Researcher: The target is a bacterial acetyltransferase, and the site spans helices, strands and loops, mixing hydrophobic and acidic residues.

Its sequence is: MVISIRRSRHEEGEELVAIWCRSVDATHDFLSAEYRAELEELVRSFLPEAPLWVAVNERDRPVGFMLLSGQHMDALFIDPDVRGCGVGRMLVKHALSMAPELTTNVNEQNEQAVGFYKKVGFKVTGRSEVDDLGKPYPLLNLAYVGDNADICTRRNSS

The starting nanobody is: AVQLQASGGGFVQPGGSLRLSCAASGFTFRIYLMGWFRQAPGKEREFVSAISPKGTYTYYADSVKGRFTISRDNSKNTVYLQMNSLRAEDTATYYCAAMIVLGPGETRVHYWGQGTQVTVSS

Modelled complex:
């Protein structure tokens, strides 16, 4: 599968919401049904107008997306049908090309995503007992620290 | 330029009421989750309340449930916080915020407003 990254188009809003729904339903079974429905309403309101980076397949069809605001990745969602194909790593690498001091947050209970972020070079920098809406879903704060090759580059800079 | 102008703060006796307003300009108000945060001297800024873009869902910190009511008027680009049964511990600077929610536990404040002072003392 050949993946490229581009900006989202406004008309892709429903398709991106569908990816969000499939991704969340595959990885967030700890959410109450009520909160899941609340989050979907919030996401449907914002995603069509959000300036997203989208990973697309050979047919120019979205298979994942992320939102980057300054140095913070506000969201990263991958269609579960292409999970394990490196799409998430490609989106993170794209974000790093624009935001080298990259941060993000993740639900502590989303063990797959926590494992992914640690594997690609993030470390835990903080934790909250509740999310920003006061719901009892703890968050981990993450910061990119890179792999050991980047350490050599930083130390050898004149 | 983005502006979030909070107003309606002041001095009030314990048990009293205040209504805060936050008028927004410079961004598409109707698509944001709008909220209120507060910060007392020497303390971390803490979540108070939020309201979904359509007003369907509201969120409250446990410390204010049953006493505070959040509302919004998308035709006026304004969010409100009705604060009843005020207590000394409600004394803080109150900030309105425009937030995005792109996933479970992935909420971020995009824009912060200027604060308005609420002081509850006898």
């Amino acid at each position: 599968m050949v993946i490229s990254i581009r900006r989202s188009r406004h008309e892709e809003g429903e398709e991106l919401v569908a990816i969000w729904c499939r991704s969340v339903d595959a990885t967030h079974d700890f959410l109450s049904a009520e909160y899941r429905a609340e989050l979907e309403e919030l996401v449907r309101s914002f995603l069509p107008e959000a300036p997203l980076w989208v990973a697309v397949n050979e047919r120019d069809r979205p298979v994942g997306f992320m939102l980057l605001s300054g140095q913070h990745m506000d969201a990263l969602f991958i269609d579960p049908d292409v999970r394990g194909c490196g799409v998430g790593r490609m989106l993170v690498k794209h974000a790093l090309s624009m935001a080298p001091e990259l941060t993000t947050n993740v639900n502590e209970q989303n063990e797959q995503a926590v494992g992914f972020y640690k594997k690609v070079g993030f470390k835990v920098t903080g934790r909250s007992e509740v999310d920003d809406l006061g719901k009892p879903y703890p968050l981990l704060n993450l910061a990119y620290v890179g792999d050991n090759a980047d350490i050599c580059t930083r130390r050898n800079s004149s | 330029a983005v502006q979030l102008q909070a107003s309606g703060g002041g001095f009030v006796q314990p048990g009293g009421s205040l209504r805060l307003s936050c008028a927004a300009s410079g961004f598409t108000f109707r698509i944001y989750l709008m909220g209120w945060f507060r910060q007392a001297p020497g303390k971390e800024r803490e979540f108070v309340s939020a309201i979904s873009p359509k007003g369907t869902y509201t969120y409250y910190a446990d410390s204010v449930k049953g006493r505070f009511t959040i509302s919004r008027d998308n035709s006026k680009n304004t969010v409100y916080l009705q604060m009843n049964s005020l207590r000394a511990e409600d004394t803080a600077t109150y900030y309105c915020a425009a937030m995005i929610v792109l996933g479970p536990g992935e909420t971020r404040v995009h824009y912060w407003g200027q604060g308005t002072q609420v002081t509850v003392s006898s």

Modeller: All effects on binding are estimated from computed structures, with neither tested experimentally. Mutations are always in the binder, and numbering runs sequentially along each chain, without an antibody scheme.

Researcher: Is it favourable to combine leucine 33 to aspartate, tyrosine 59 to asparagine and leucine 102 to histidine?

Modeller: No, it is predicted to be highly unfavourable. Originally, binder Leu33 and Leu102 meet hydrophobic target residues, while Tyr59 hydrogen-bonds to target Glu38. Polar replacements probably spoil the packing, but the variant cannot be placed reliably.

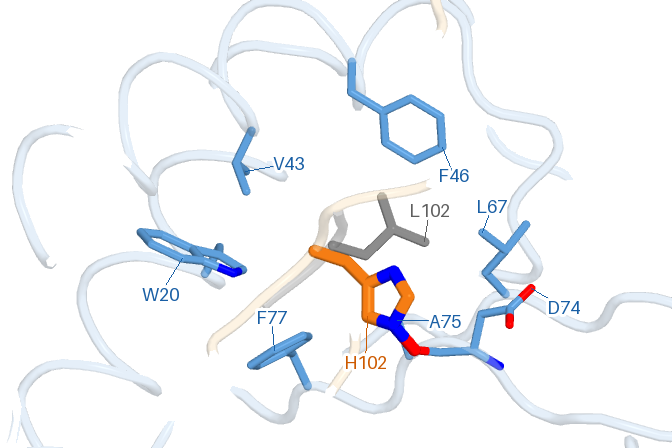
Leucine 102 to histidine, old side chain gray and new orange, with target Trp20, Phe46 and Leu67 in blue. Here and below, any dashes link polar atoms that lie close in one sampled model; the text counts only contacts that most of the models share.

Researcher: What happens with isoleucine 31 to arginine, in CDR1?

Modeller: Predicted binding increases, making this the current lead. Isoleucine rests against target Phe46 and Glu49. Arginine adds a salt bridge to that glutamate and a backbone hydrogen bond with target Ser45, so its reach and charge seem to suit this spot.

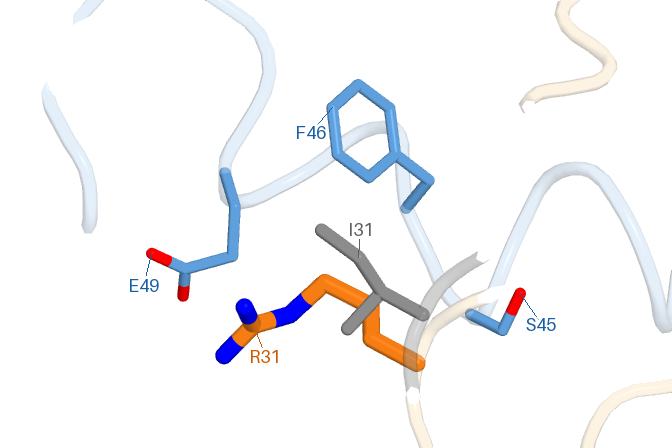
Isoleucine 31 to arginine, with target Ser45, Phe46 and Glu49.

Researcher: What would you anticipate from tyrosine 57 to lysine, in CDR2?

Modeller: A decline in predicted binding. Lysine keeps tyrosine's contact with target Glu38 and adds salt bridges to it and Glu34. However, binder Pro53 and Pro104 lose some packing, which may outweigh the new charge pairs.

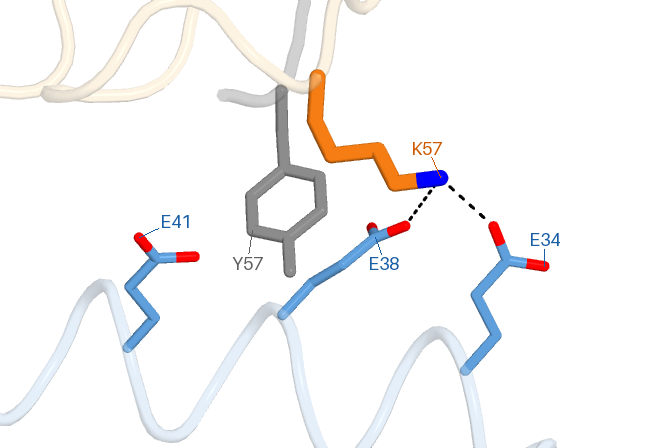
Tyrosine 57 to lysine, with target Glu34, Glu38 and Glu41.

Researcher: Is arginine 31 to asparagine harmful or helpful?

Modeller: Harmful, in the prediction. The shorter, neutral side chain only grazes target Ser45, Phe46 and Glu49, giving up the salt bridge and backbone hydrogen bond.

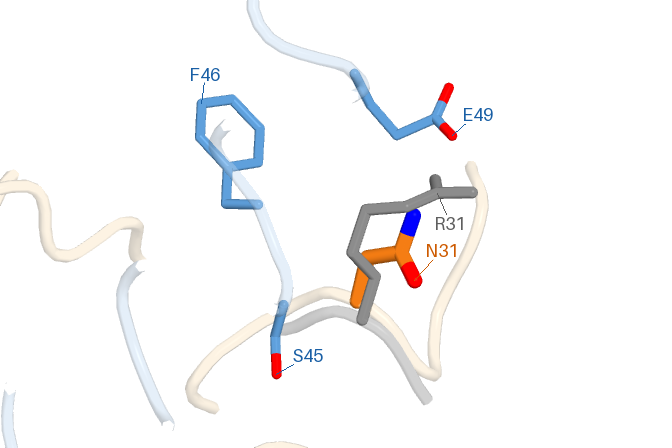
Arginine 31 to asparagine, with target Ser45, Phe46 and Glu49.

Researcher: Is binding gained or reduced with arginine 31 to tyrosine?

Modeller: Modelled binding is reduced. Tyrosine reaches target Glu49 but cannot pair with its charge. In CDR3, binder Gly105 and Glu106 also lose hydrogen bonds.

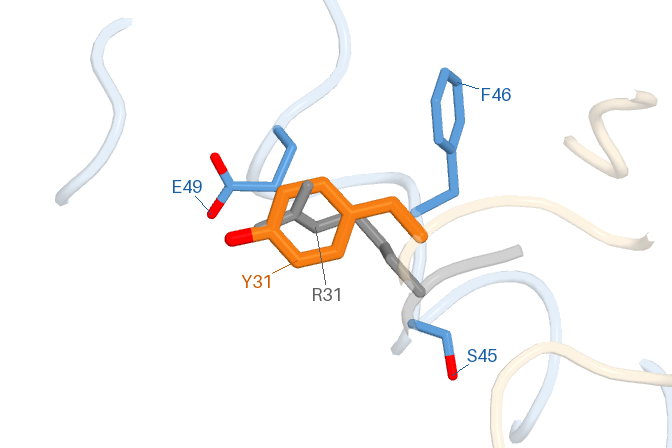
Arginine 31 to tyrosine, with target Ser45, Phe46 and Glu49.

Researcher: Are tyrosine 59 to valine, leucine 102 to methionine and glycine 105 to arginine favourable together?

Modeller: No, the prediction is strongly unfavourable. In the current lead, these positions hydrogen-bond to target Glu38, Trp20 and Asp132 respectively. No dependable arrangement of the complex emerges, so the cause is unclear.

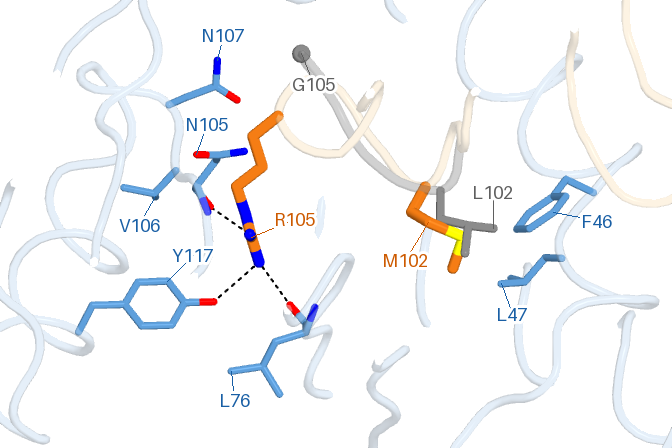
Leucine 102 to methionine and glycine 105 to arginine, with target Phe46, Leu47 and Asn105.

Researcher: What do you expect from arginine 31 to isoleucine, glutamate 106 to glutamine and threonine 107 to serine?

Modeller: A decline in computed binding. The binder's position 31 loses its salt bridge, though its neighbour Arg30 gains one. Glutamine trades hydrogen bonds with target His72 and Asn105 for packing against Ala75 and Phe77, while serine lacks threonine's contact with target Leu133. Their separate effects are unresolved.

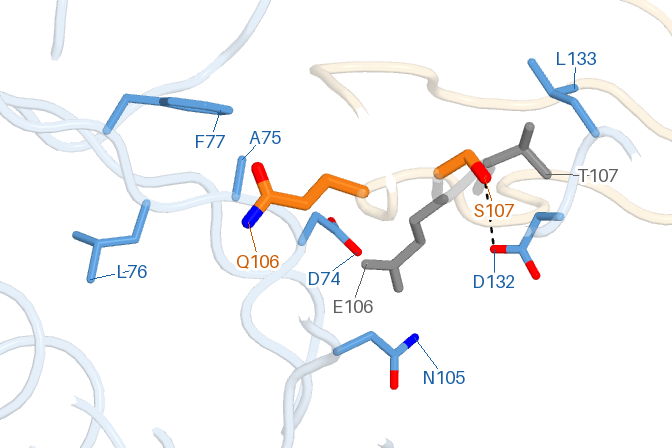
Glutamate 106 to glutamine and threonine 107 to serine, with target Ala75, Phe77 and Asp132.

Researcher: Does combining arginine 31 to histidine, tyrosine 57 to arginine and glutamate 106 to lysine help or harm?

Modeller: Neither; the prediction is roughly neutral, and the current lead stays. Histidine loses the bridge to target Glu49, but the new arginine pairs with target Glu38 and Glu41, and lysine removes a negative charge beside target Asp74. These effects may cancel.

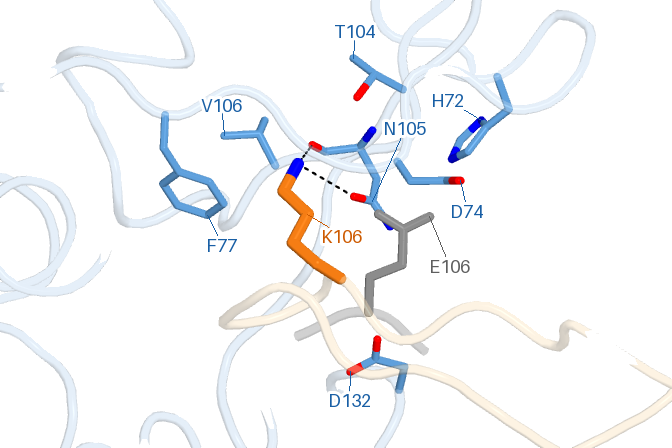
Glutamate 106 to lysine, with target Asp74, Asn105 and Asp132.

Researcher: Is binding gained or reduced with methionine 99 to asparagine, threonine 107 to serine and histidine 110 to tyrosine?

Modeller: Predicted binding is about unchanged, so none is kept. Binder position 99 has no persistent contact either way. Serine keeps the backbone bond to target Asp132 but loses packing, while tyrosine rests against target Phe46, which histidine only brushes.

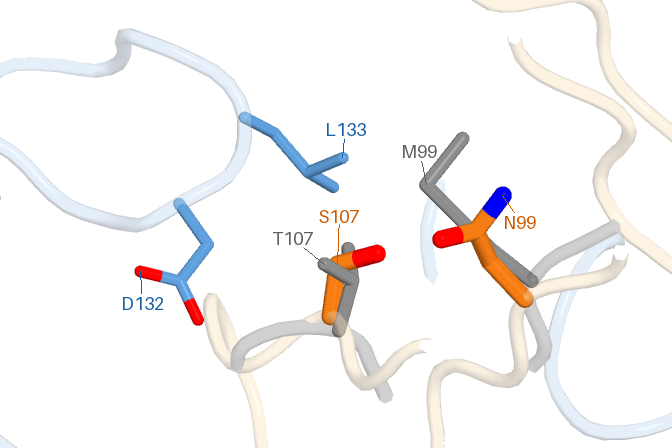
Threonine 107 to serine and methionine 99 to asparagine, with target Asp132 and Leu133.

Researcher: Is arginine 31 to threonine favourable?

Modeller: No, expected binding is much weaker. Short, uncharged threonine scarcely reaches target Ser45 and Glu49, losing arginine's bonds to both. CDR3 also loses hydrogen bonds to target His72 and Asp132, which may deepen the drop.

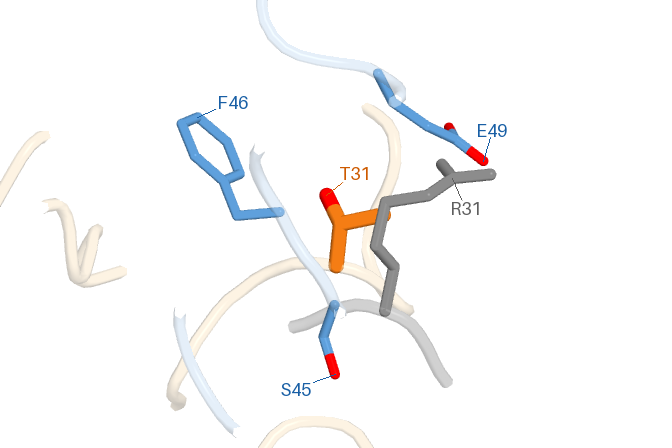
Arginine 31 to threonine, with target Ser45, Phe46 and Glu49.

Researcher: What happens with leucine 102 to isoleucine, proline 104 to histidine and glycine 105 to methionine?

Modeller: Predicted binding decreases sharply. Proline nestles among target Trp20, Val24, His28, Leu31, Leu39 and Phe77. Histidine instead meets target Ala75 and Leu76, methionine takes over part of proline's site, and the backbone bonds to target Trp20 and Asp132 disappear. This suggests the combination unseats CDR3.

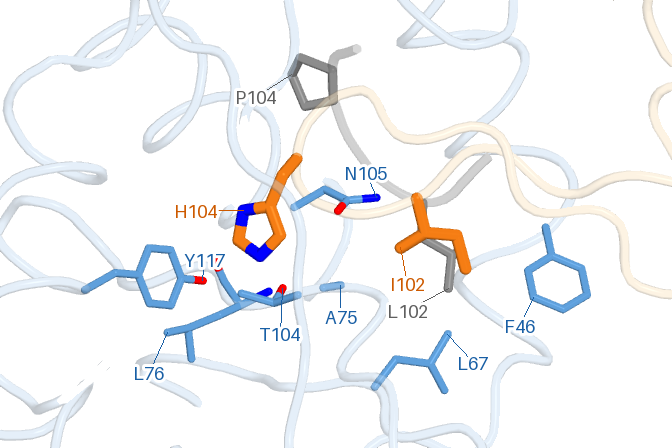
Proline 104 to histidine and leucine 102 to isoleucine, the old binder overlaid on the new pose, with target Phe46, Ala75 and Leu76.

Researcher: What would you anticipate from tyrosine 57 to leucine?

Modeller: Essentially no predicted change, so tyrosine stays. Leucine preserves the packing against target Glu38 and also reaches Leu42, suggesting that the aromatic ring is dispensable.

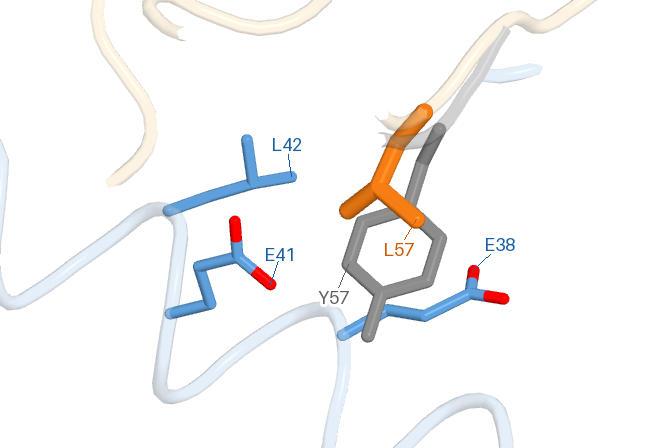
Tyrosine 57 to leucine, with target Glu38, Glu41 and Leu42.

Researcher: Is glutamate 106 to asparagine harmful or helpful?

Modeller: Helpful, as modelled, and this variant becomes the current lead. Glutamate hydrogen-bonds to target His72 and Asn105 but sits near negatively charged Asp74. Asparagine exchanges those bonds for a backbone bond to target Asp132. Relief of charge repulsion plausibly explains the gain.

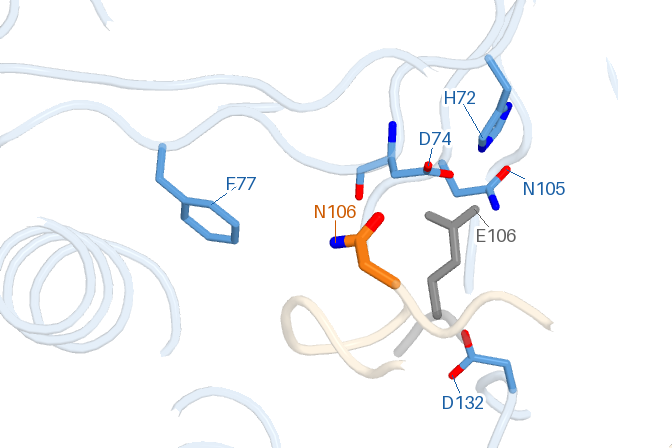
Glutamate 106 to asparagine, with target His72, Asp74 and Asp132.

Researcher: Is binding gained or reduced with threonine 56 to arginine, leucine 102 to phenylalanine and glycine 105 to glutamate?

Modeller: A gain is predicted, and all three join the current lead. Arginine forms a salt bridge with target Glu41, where threonine has no lasting contact. Phenylalanine keeps the backbone bond to target Trp20 and shifts some packing from Asp74 and Ala75 to Leu47 and Ala50, a nonpolar setting for its ring. Where glycine hardly makes contact, glutamate hydrogen-bonds to target His28 and lies along target Asn105 to Asn107. No single mutation can take the credit.

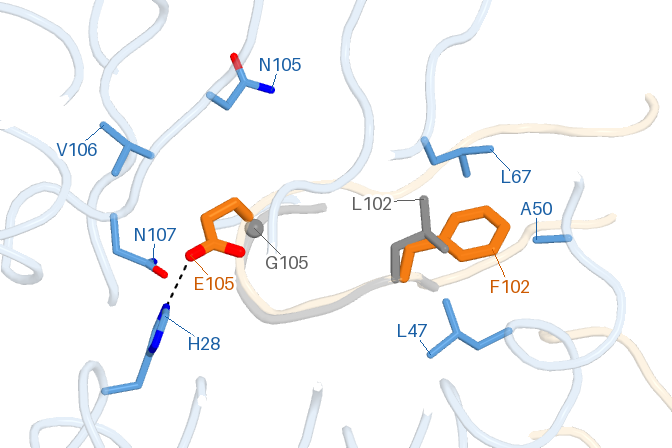
Leucine 102 to phenylalanine and glycine 105 to glutamate, with target His28, Leu47, Ala50 and Asn105.

Researcher: Are arginine 31 to valine, isoleucine 100 to asparagine and glutamate 105 to tryptophan favourable together?

Modeller: No, they are predicted to be very unfavourable. Valine loses the bridge to target Glu49, and tryptophan gains contact with target Phe77 but loses the bond to His28. Asparagine still touches target Phe46 and adds a hydrogen bond to Asp74, apparently too little compensation.

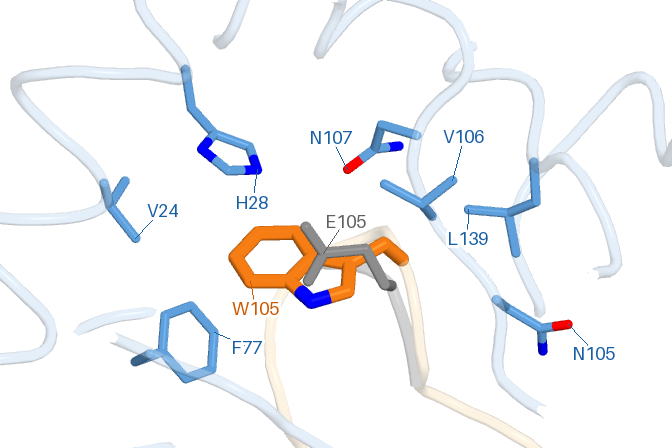
Glutamate 105 to tryptophan, with target His28, Phe77 and Asn107.

Researcher: What happens with tyrosine 59 to isoleucine?

Modeller: Computed binding falls steeply. This CDR2 tyrosine spans target Tyr35, Leu133 and Lys135 while hydrogen-bonding to Glu38. Isoleucine, shorter and lacking a hydroxyl, only packs against target Tyr35 and Glu38. Binder Arg31 and Arg56 also lose their salt bridges, suggesting a wider shift.

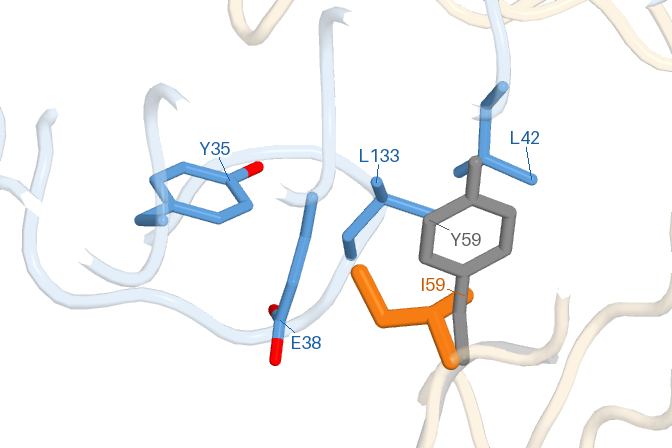
Tyrosine 59 to isoleucine, the old binder overlaid on the new pose, with target Tyr35, Glu38 and Leu133.

Researcher: What do you expect from proline 104 to leucine?

Modeller: A large decline in predicted binding. Leucine keeps proline's contacts with target His28, Leu31 and Leu39 and adds Val24, while binder Tyr32 leaves target Phe46. The contacts hardly explain the drop; proline's rigidity may hold CDR3 in shape.

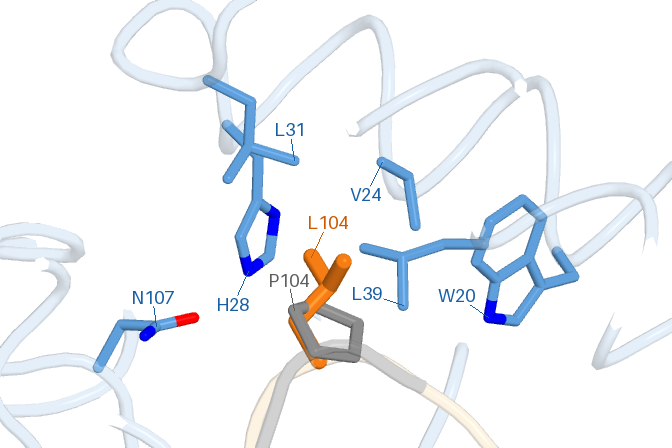
Proline 104 to leucine, with target Val24, His28, Leu31 and Leu39.

Researcher: Which design is best overall?

Modeller: The current lead, predicted to bind far better than the start. It carries isoleucine 31 to arginine, threonine 56 to arginine, leucine 102 to phenylalanine, glycine 105 to glutamate and glutamate 106 to asparagine.

Its sequence is: AVQLQASGGGFVQPGGSLRLSCAASGFTFRRYLMGWFRQAPGKEREFVSAISPKGRYTYYADSVKGRFTISRDNSKNTVYLQMNSLRAEDTATYYCAAMIVFGPENTRVHYWGQGTQVTVSS

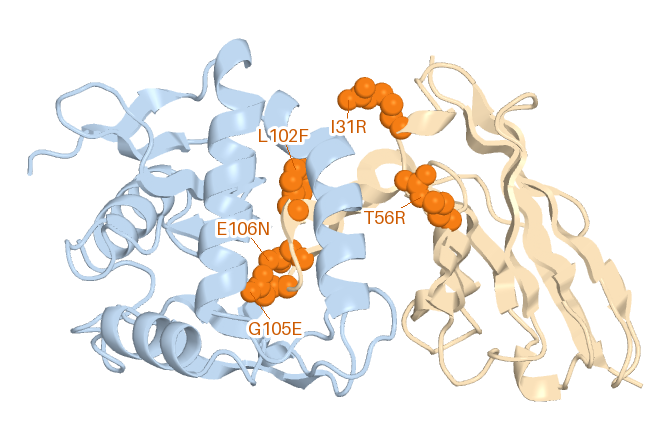
The final complex, target pale blue and binder pale orange, with side chains that differ from the start as orange spheres.

Researcher: What does this target want from a binder?

Modeller: The predictions favour a long, positive Arg31 facing target Glu49, an aromatic, hydrogen-bonding Tyr59 at target Glu38, a rigid Pro104 against target Leu31 and Leu39, and a neutral, polar Asn106 beside target Asp74. They also favour binder Arg56, Phe102 and Glu105 as a group, supplying a salt bridge, hydrophobic packing and a hydrogen bond. Binder position 57 tolerates leucine but fares worse with lysine, so extra salt bridges alone are not enough. In the binder, the predictions argue against uncharged replacements for Arg31, a negative charge at 106, and giving up Tyr59 or Pro104.